Mutations in a nanobody designed against Flavobacterium 3-methyl-2-oxobutanoate hydroxymethyltransferase

Target sequence: MKKLFFVFFLVTNVIRAQEIEPKNVIENFFNGFHKKDTLALRATTHKDIVMQSVAKTKEGNKVTTESFSNFLKSIKSLPENLVFEERILDYKVQSDGLLAHVWTPYEFYVNGNLSHKGTNSFTLVKEKEQWVIIHIIDTRMR

Starting nanobody sequence: DVQLVESGGGLVQPGGSLRLSCAASESGFFTFAMAWYRQGPGEQRELVAVIFMEVVKFYADSVKGRFTISRDNAKNMVYLLMSNLRPEDTAVYYCNRAGEDPWGQGTQVTVSS

Backbone model:
């Protein structure tokens, strides 16, 4: 009786601990990104996700909006020997239980060499007990 | 419907330079990653260069240090600057969304003495 009760208690705690928090969703996104795993990337995102970037140009800062479906096609098309790592330097998380924001300064490496730096801003919403990314905007700086 | 148009090829001597251009017939056709490929006589099409996230560039070993890929988002143009050209660079060059249809007609580059 004591062993069965102890096992039941551990199982229920493990199940409750398996809820994916906003930071864990972002970690899963980057793991999918580094593995070029488009199914994993899609699983972390809302169907209506907006993806944007901000670049400095000679005419000032320019915002570009990119289709997430085109992003996924591009990831799938990259050569296998193009190995990249977006190294996240910090996760700054805010949440009210329905809306979350994750701020991630990063360094981007290509085949072991620093390519650029920047910051990601992620907005997540809780939909059917699952946190999903609904907006990404990043900066890319040399 | 949408066509990719490559231009800027030609006949050049070894050691010369060329700048290839790629345009899409409709804005927004270019994706997050754009690439240049080439196909030599009797050979399969091979990857030459990729531009990814506007700033991440990747090159085949055979062209690294001699070729530069770039992109002008305002004009929806992709470029390949080729320098120190060699006879083995002779090929039809294509831009593409990483190997997907449709393909353009390409632009011929011939490096000959």
């Amino acid at each position: 009786m004591k062993k069965l009760f102890f096992v039941f208690f551990l199982v229920t705690n493990v199940i409750r601990a398996q809820e994916i928090e906003p930071k864990n969703v972002i970690e899963n996104f980057f793991n999918g990104f580094h593995k070029k795993d488009t199914l994993a990337l899609r699983a972390t995102t809302h169907k209506d996700i907006v993806m944007q970037s901000v670049a400095k140009t000679k005419e000032g800062n320019k915002v570009t909006t990119e289709s997430f479906s085109n992003f996924l096609k591009s990831i799938k098309s990259l050569p296998e020997n193009l190995v990249f790592e977006e190294r996240i330097l910090d996760y700054k998380v805010q949440s009210d239980g329905l809306l979350a924001h994750v701020w991630t300064p990063y360094e981007f490496y290509v085949n072991g060499n620093l390519s650029h730096k920047g910051t990601n801003s992620f907005t997540l919403v809780k939909e059917k007990e699952q946190w999903v990314i609904i907006h990404i905007i990043d900066t890319r700086m040399r | 419907d949408v066509q990719l148009v490559e231009s800027g090829g030609g006949l050049v001597q070894p050691g010369g330079s060329l700048r290839l251009s790629c345009a899409a017939s409709e804005s927004g056709f270019f994706t997050f990653a754009m690439a240049w490929y080439r196909q030599g006589p009797g050979e399969q099409r091979e990857l030459v260069a990729v531009i990814f996230m506007e700033v991440v560039k990747f090159y085949a070993d055979s062209v690294k240090g001699r070729f530069t890929i770039s992109r002008d988002n305002a004009k929806n143009m992709v470029y390949l600057l080729m320098s120190n050209l060699r006879p083995e660079d002779t090929a039809v060059y294509y831009c593409n969304r990483a190997g997907e249809d449709p393909w353009g007609q390409g632009t011929q580059v011939t490096v000959s003495s």

The target was 3-methyl-2-oxobutanoate hydroxymethyltransferase from Flavobacterium, or possibly one domain of it. The binder's CDR1 loop lay against target Glu66 and the helical residues Asn70, Phe71 and Ser74. Its CDR2 loop covered a hydrophobic patch (target Phe33, Ile75, Leu78 and Phe84), reaching the loop at Pro79 and the strands bearing His116 and Arg140.

All structures and outcomes described here are unverified computational predictions. Numbering is sequential along each chain and follows no antibody scheme, and every mutation was in the binder.

The Phe52Val/Phe58Leu mutant was predicted to bind less tightly than the starting design. Phe52 had rested against all four residues of the hydrophobic patch, whereas valine only grazed target Leu78 and Leu82. Leu58 kept target Leu82 but lost Pro79 and Asn81. The smaller side chains probably left this surface underfilled, although their effects could not be separated.

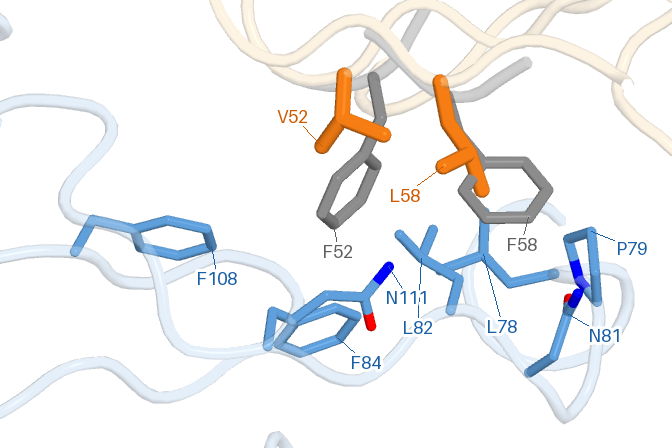
Phe52Val and Phe58Leu, with old side chains in gray, new ones in orange, and target residues including Leu78, Pro79 and Leu82 in blue. Only one of the repeated predictions is pictured each time, with dashes for its possible hydrogen bonds; a bond that most other predictions lack is treated as absent in the text.

Thr31Leu, compared with the running best, produced equivalent predicted binding and was not kept. Threonine had touched target Asn70 and hydrogen-bonded to Ser74, while leucine lay against Thr64, Thr65 and Glu66. The new packing may have offset the lost bond.

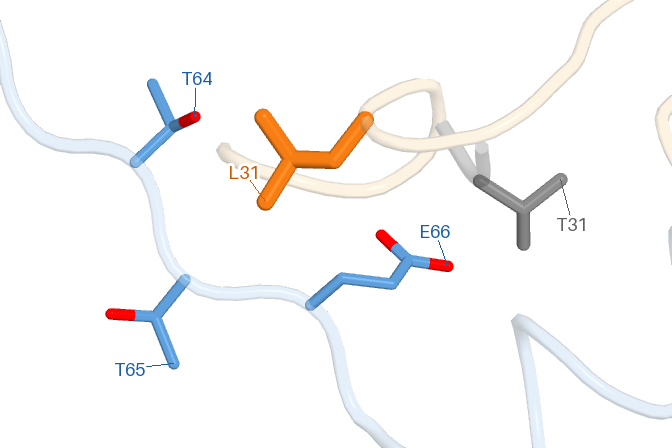
Thr31Leu near target Thr64, Thr65 and Glu66, with the old binder superimposed on the new pose.

Applied together, Phe32Asn and Val55Phe favored binding in the model, and this mutant became the running best. Asn32 only brushed target Glu66, Phe71 and Ser74, where phenylalanine had packed. Phe55 kept valine's contact with target His116 and added Arg140 and Arg142, while binder Glu54 gained a salt bridge to Arg140. Aromatic rings pack well against histidine and arginine, but neither mutation was tested alone.

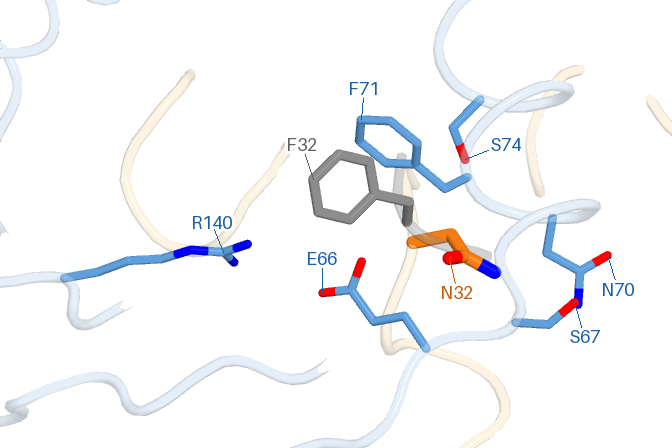
Phe32Asn with target Glu66, Phe71, Ser74 and Arg140.

The Phe58Trp mutant showed a predicted gain in affinity and was carried forward. Tryptophan preserved the packing against target Pro79, Asn81 and Leu82 and added a hydrogen bond to Asn81. The indole probably suited this partly polar loop because it offers both a broad ring and a hydrogen-bond donor.

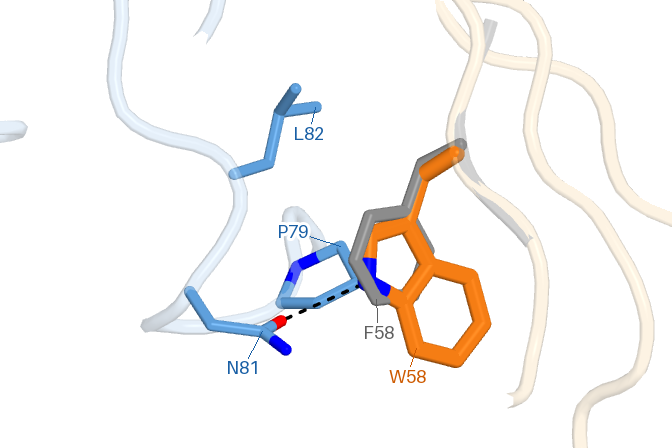
Phe58Trp with target Pro79, Asn81 and Leu82.

The Phe30Arg mutant was expected to bind about as tightly as the running best and was set aside. Phenylalanine had made no stable contact, and arginine reached target Thr64. However, binder Thr31 lost target Asn70, and binder Asn32 lost the packing and backbone hydrogen bond it had by then formed with Glu66, possibly cancelling any benefit.

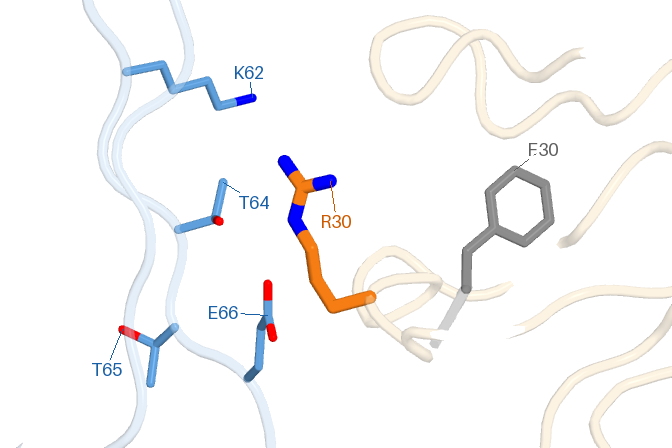
Phe30Arg with target Lys62, Thr64, Thr65 and Glu66.

Thr31Ser produced modelled binding equivalent to that of the running best, which was retained. Serine, lacking threonine's methyl group, lost the contact with target Asn70 and only skimmed Glu66 and Ser74. That contact apparently contributed little.

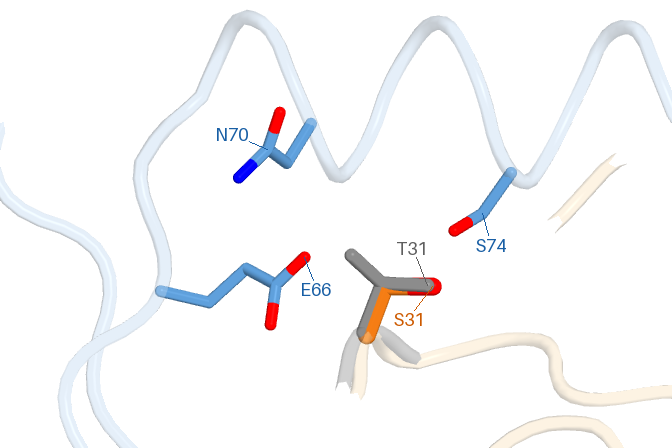
Thr31Ser with target Glu66, Asn70 and Ser74.

Applied to the running best, Val50Leu was predicted to be neutral for binding and was not adopted. The longer side chain moved from target Pro79 to Leu78, exchanging one nonpolar contact for another. Binder Phe52 gained target Ser74, while CDR1 lost its packing against Asn70 and the hydrogen bonds from Asn32 to target Glu66.

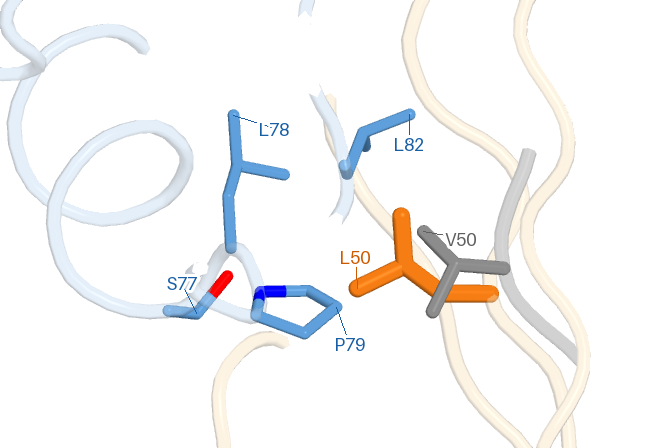
Val50Leu with target Ser77, Leu78, Pro79 and Leu82.

The Phe30Arg/Ala33Phe mutant showed a gain in computed affinity and became the running best. Arg30 now lay against target Glu66 and Asn70 and formed a salt bridge with Glu66, to which binder Thr31 also gained hydrogen bonds. Binder Phe33 lost alanine's backbone hydrogen bond to target Ser74 but extended the packing from Ser74 to Ser77 and Leu78. Because Phe30Arg alone had been neutral, the gain probably required the larger residue at position 33, acting alone or with the arginine.

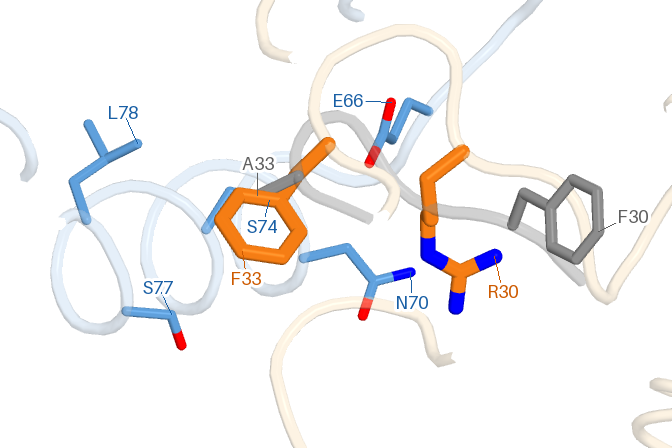
Ala33Phe and Phe30Arg with target Glu66, Asn70, Ser74, Ser77 and Leu78.

The Phe33Lys mutant was predicted to bind about as tightly as the running best and was not kept. Lysine still lay along target Ser74 and Leu78 and hydrogen-bonded to Ser77, suggesting that a long, flexible chain could replace the ring. Binder Arg30 lost its salt bridge, while binder Arg97 gained a hydrogen bond to target Asn70.

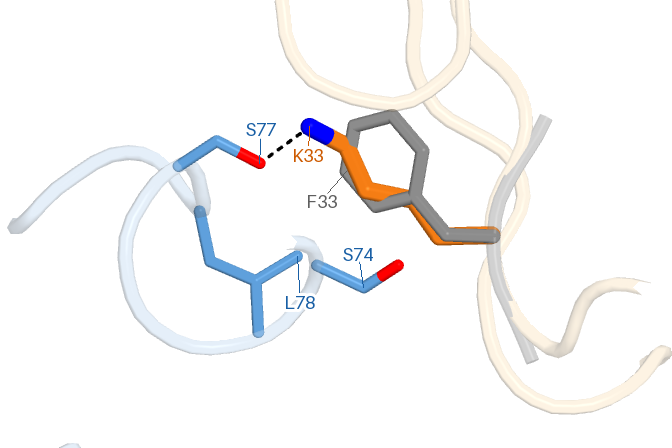
Phe33Lys with target Ser74, Ser77 and Leu78.

Thr31Ile gave computed binding equivalent to that of the running best and did not replace it. Isoleucine kept the contact with target Thr64 and the backbone hydrogen bond to Glu66, and packed against Glu66 where the hydroxyl had bonded. The backbone bond to target Arg140 and the salt bridge from binder Arg30 disappeared without evident net cost.

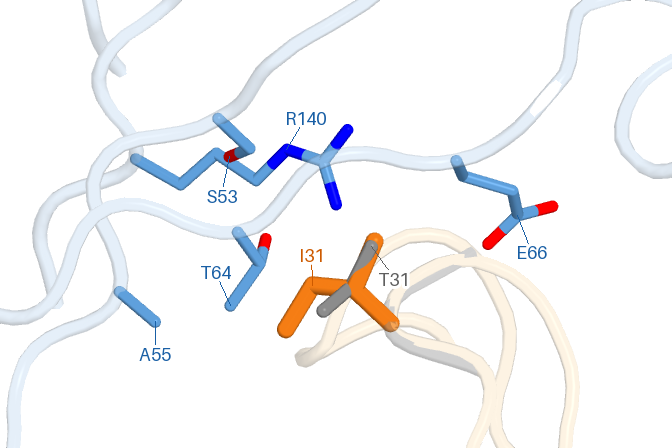
Thr31Ile with target Thr64, Glu66 and Arg140.

Applied to the running best, Phe33Gln and Phe52Arg disfavored binding in the model. Gln33 touched target Ser74 and Leu78 and hydrogen-bonded to Ser77, much as the tolerated lysine had. Arg52 formed a salt bridge with target Glu66 and touched Phe71 and Ile75, but lost target Phe33, Leu78 and Phe84. Removing the ring from this hydrophobic patch was the likelier cause, though it was not isolated.

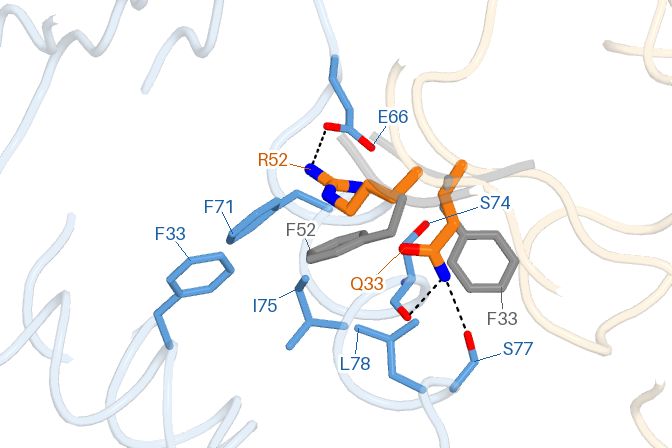
Phe52Arg and Phe33Gln with target Phe33, Glu66, Ile75, Ser77 and Leu78.

The Phe33Ile mutant showed a predicted loss in affinity. Isoleucine retained target Ser74 but not Ser77 or Leu78. Binder Phe52 also lost target Phe84, and binder Ala98 lost its backbone hydrogen bond to Ser77. Since lysine had been tolerated, reach and shape seemed to matter more here than hydrophobicity.

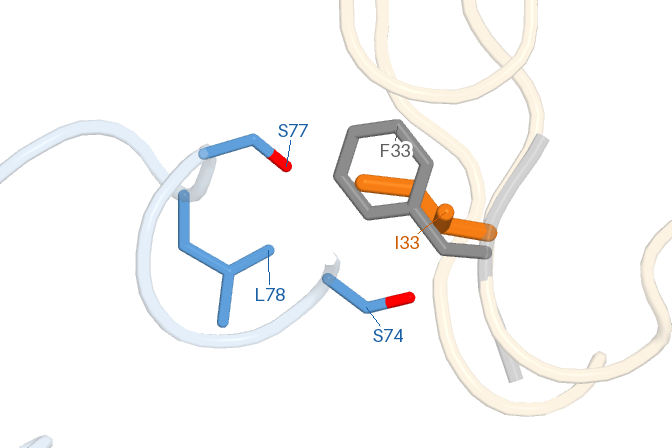
Phe33Ile with target Ser74, Ser77 and Leu78.

The Glu54Asp/Phe55Trp mutant was expected to bind less tightly than the running best. The shorter aspartate kept the salt bridge to target Arg140 but no longer packed against it. Tryptophan retained target His116 and Arg142 but lost Arg140 and Met141. Binder Arg30 also left Glu66 and approached the like-charged Arg140. Poorer complementarity around that target arginine may explain the result.

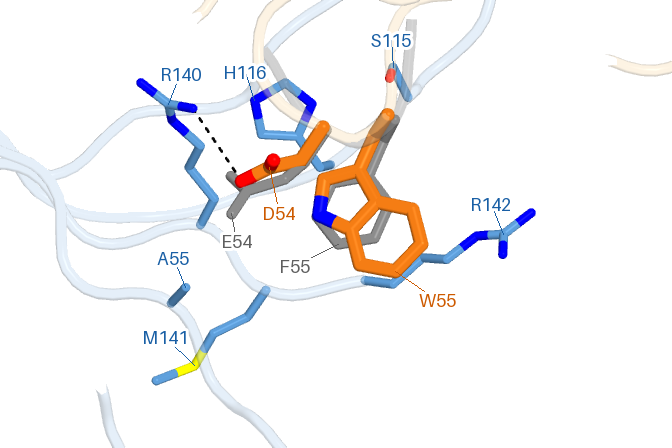
Phe55Trp and Glu54Asp with target His116, Arg140, Met141 and Arg142.

Arg30Gly with Phe52Ile produced far looser predicted binding than the running best. Glycine gave up the salt bridge to target Glu66, and binder Thr31 and Asn32 lost hydrogen bonds to the same residue. Within the hydrophobic patch, Ile52 reached only Leu78. Weakening both loops at once could account for the large loss, despite new contacts from binder Phe33 to target Phe71 and Ile75.

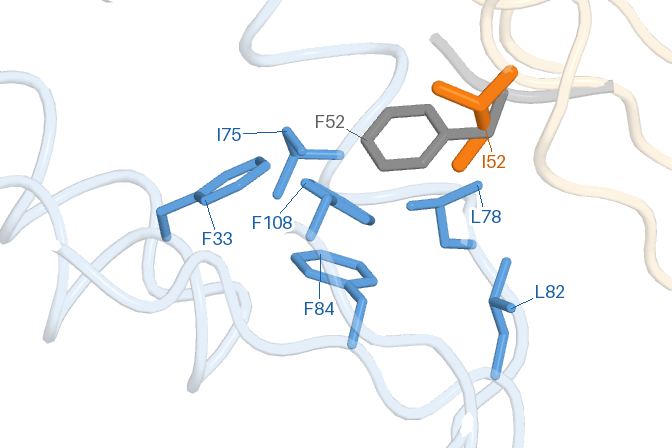
Phe52Ile with target Phe33, Ile75, Leu78 and Phe84.

Applied to the running best, Thr31Ser and Asn32Phe were predicted to disfavor binding. Ser31 kept a hydrogen bond to target Glu66 but lost Thr64 and the backbone bonds to Glu66 and Arg140. Phe32 added packing against target Met51 but could not make asparagine's side-chain bonds to Glu66 and Arg140. The ring appeared a poor substitute for this polar network, although serine, neutral in an earlier background, may also have contributed.

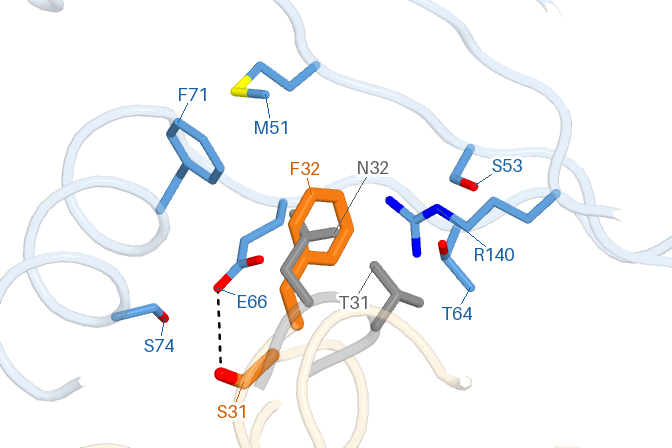
Asn32Phe and Thr31Ser with target Met51, Thr64, Glu66, Phe71 and Arg140.

The Arg30Val/Phe55Thr mutant showed a large loss in computed affinity. Valine made only glancing contact with target Thr65 and Glu66 and could not form the salt bridge. Thr55 hydrogen-bonded to target Ser115 but gave up the ring's packing against His116, Arg140, Met141 and Arg142. Because the salt bridge had been dispensable in other mutants, the missing ring probably mattered, though the two effects were not separated.

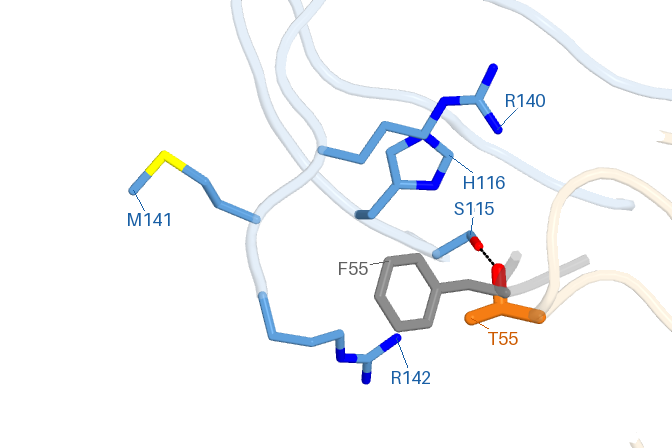
Phe55Thr with target Ser115, His116, Arg140, Met141 and Arg142.

The best design overall carried Phe30Arg, Phe32Asn, Ala33Phe, Val55Phe and Phe58Trp. It was predicted to bind far more tightly than the starting design, and its interface was modelled with confidence.

Final nanobody sequence: DVQLVESGGGLVQPGGSLRLSCAASESGFRTNFMAWYRQGPGEQRELVAVIFMEFVKWYADSVKGRFTISRDNAKNMVYLLMSNLRPEDTAVYYCNRAGEDPWGQGTQVTVSS

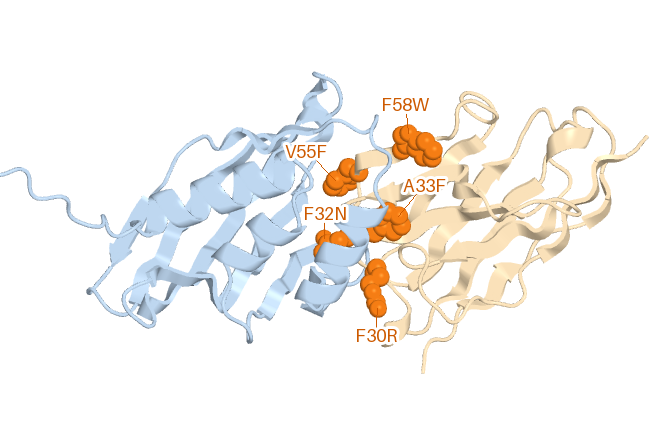
The final complex, with the target in pale blue, the binder in pale orange and side chains that differ from the start as orange spheres.

Overall, the predictions favored three aromatic side chains in the binder's CDR2: Phe52 on the hydrophobic patch, Phe55 against target His116, Arg140 and Arg142, and Trp58 on the Pro79 loop, where it also bonded to Asn81. Beside them, binder Glu54 paired with target Arg140. In CDR1, they favored a residue at position 33 long enough to reach target Ser77 and Leu78, such as phenylalanine or lysine, and a polar Asn32 bonding to target Glu66 and Arg140. Binder Arg30 belonged to the best combination without helping alone, and positions 31 and 50 tolerated the single substitutions tested.

The predictions argued against isoleucine at binder position 33. On the weaker evidence of paired mutations, they also argued against smaller aliphatic or charged residues at 52, threonine or tryptophan at 55, aspartate at 54, leucine at 58, phenylalanine at 32, and glycine or valine at 30.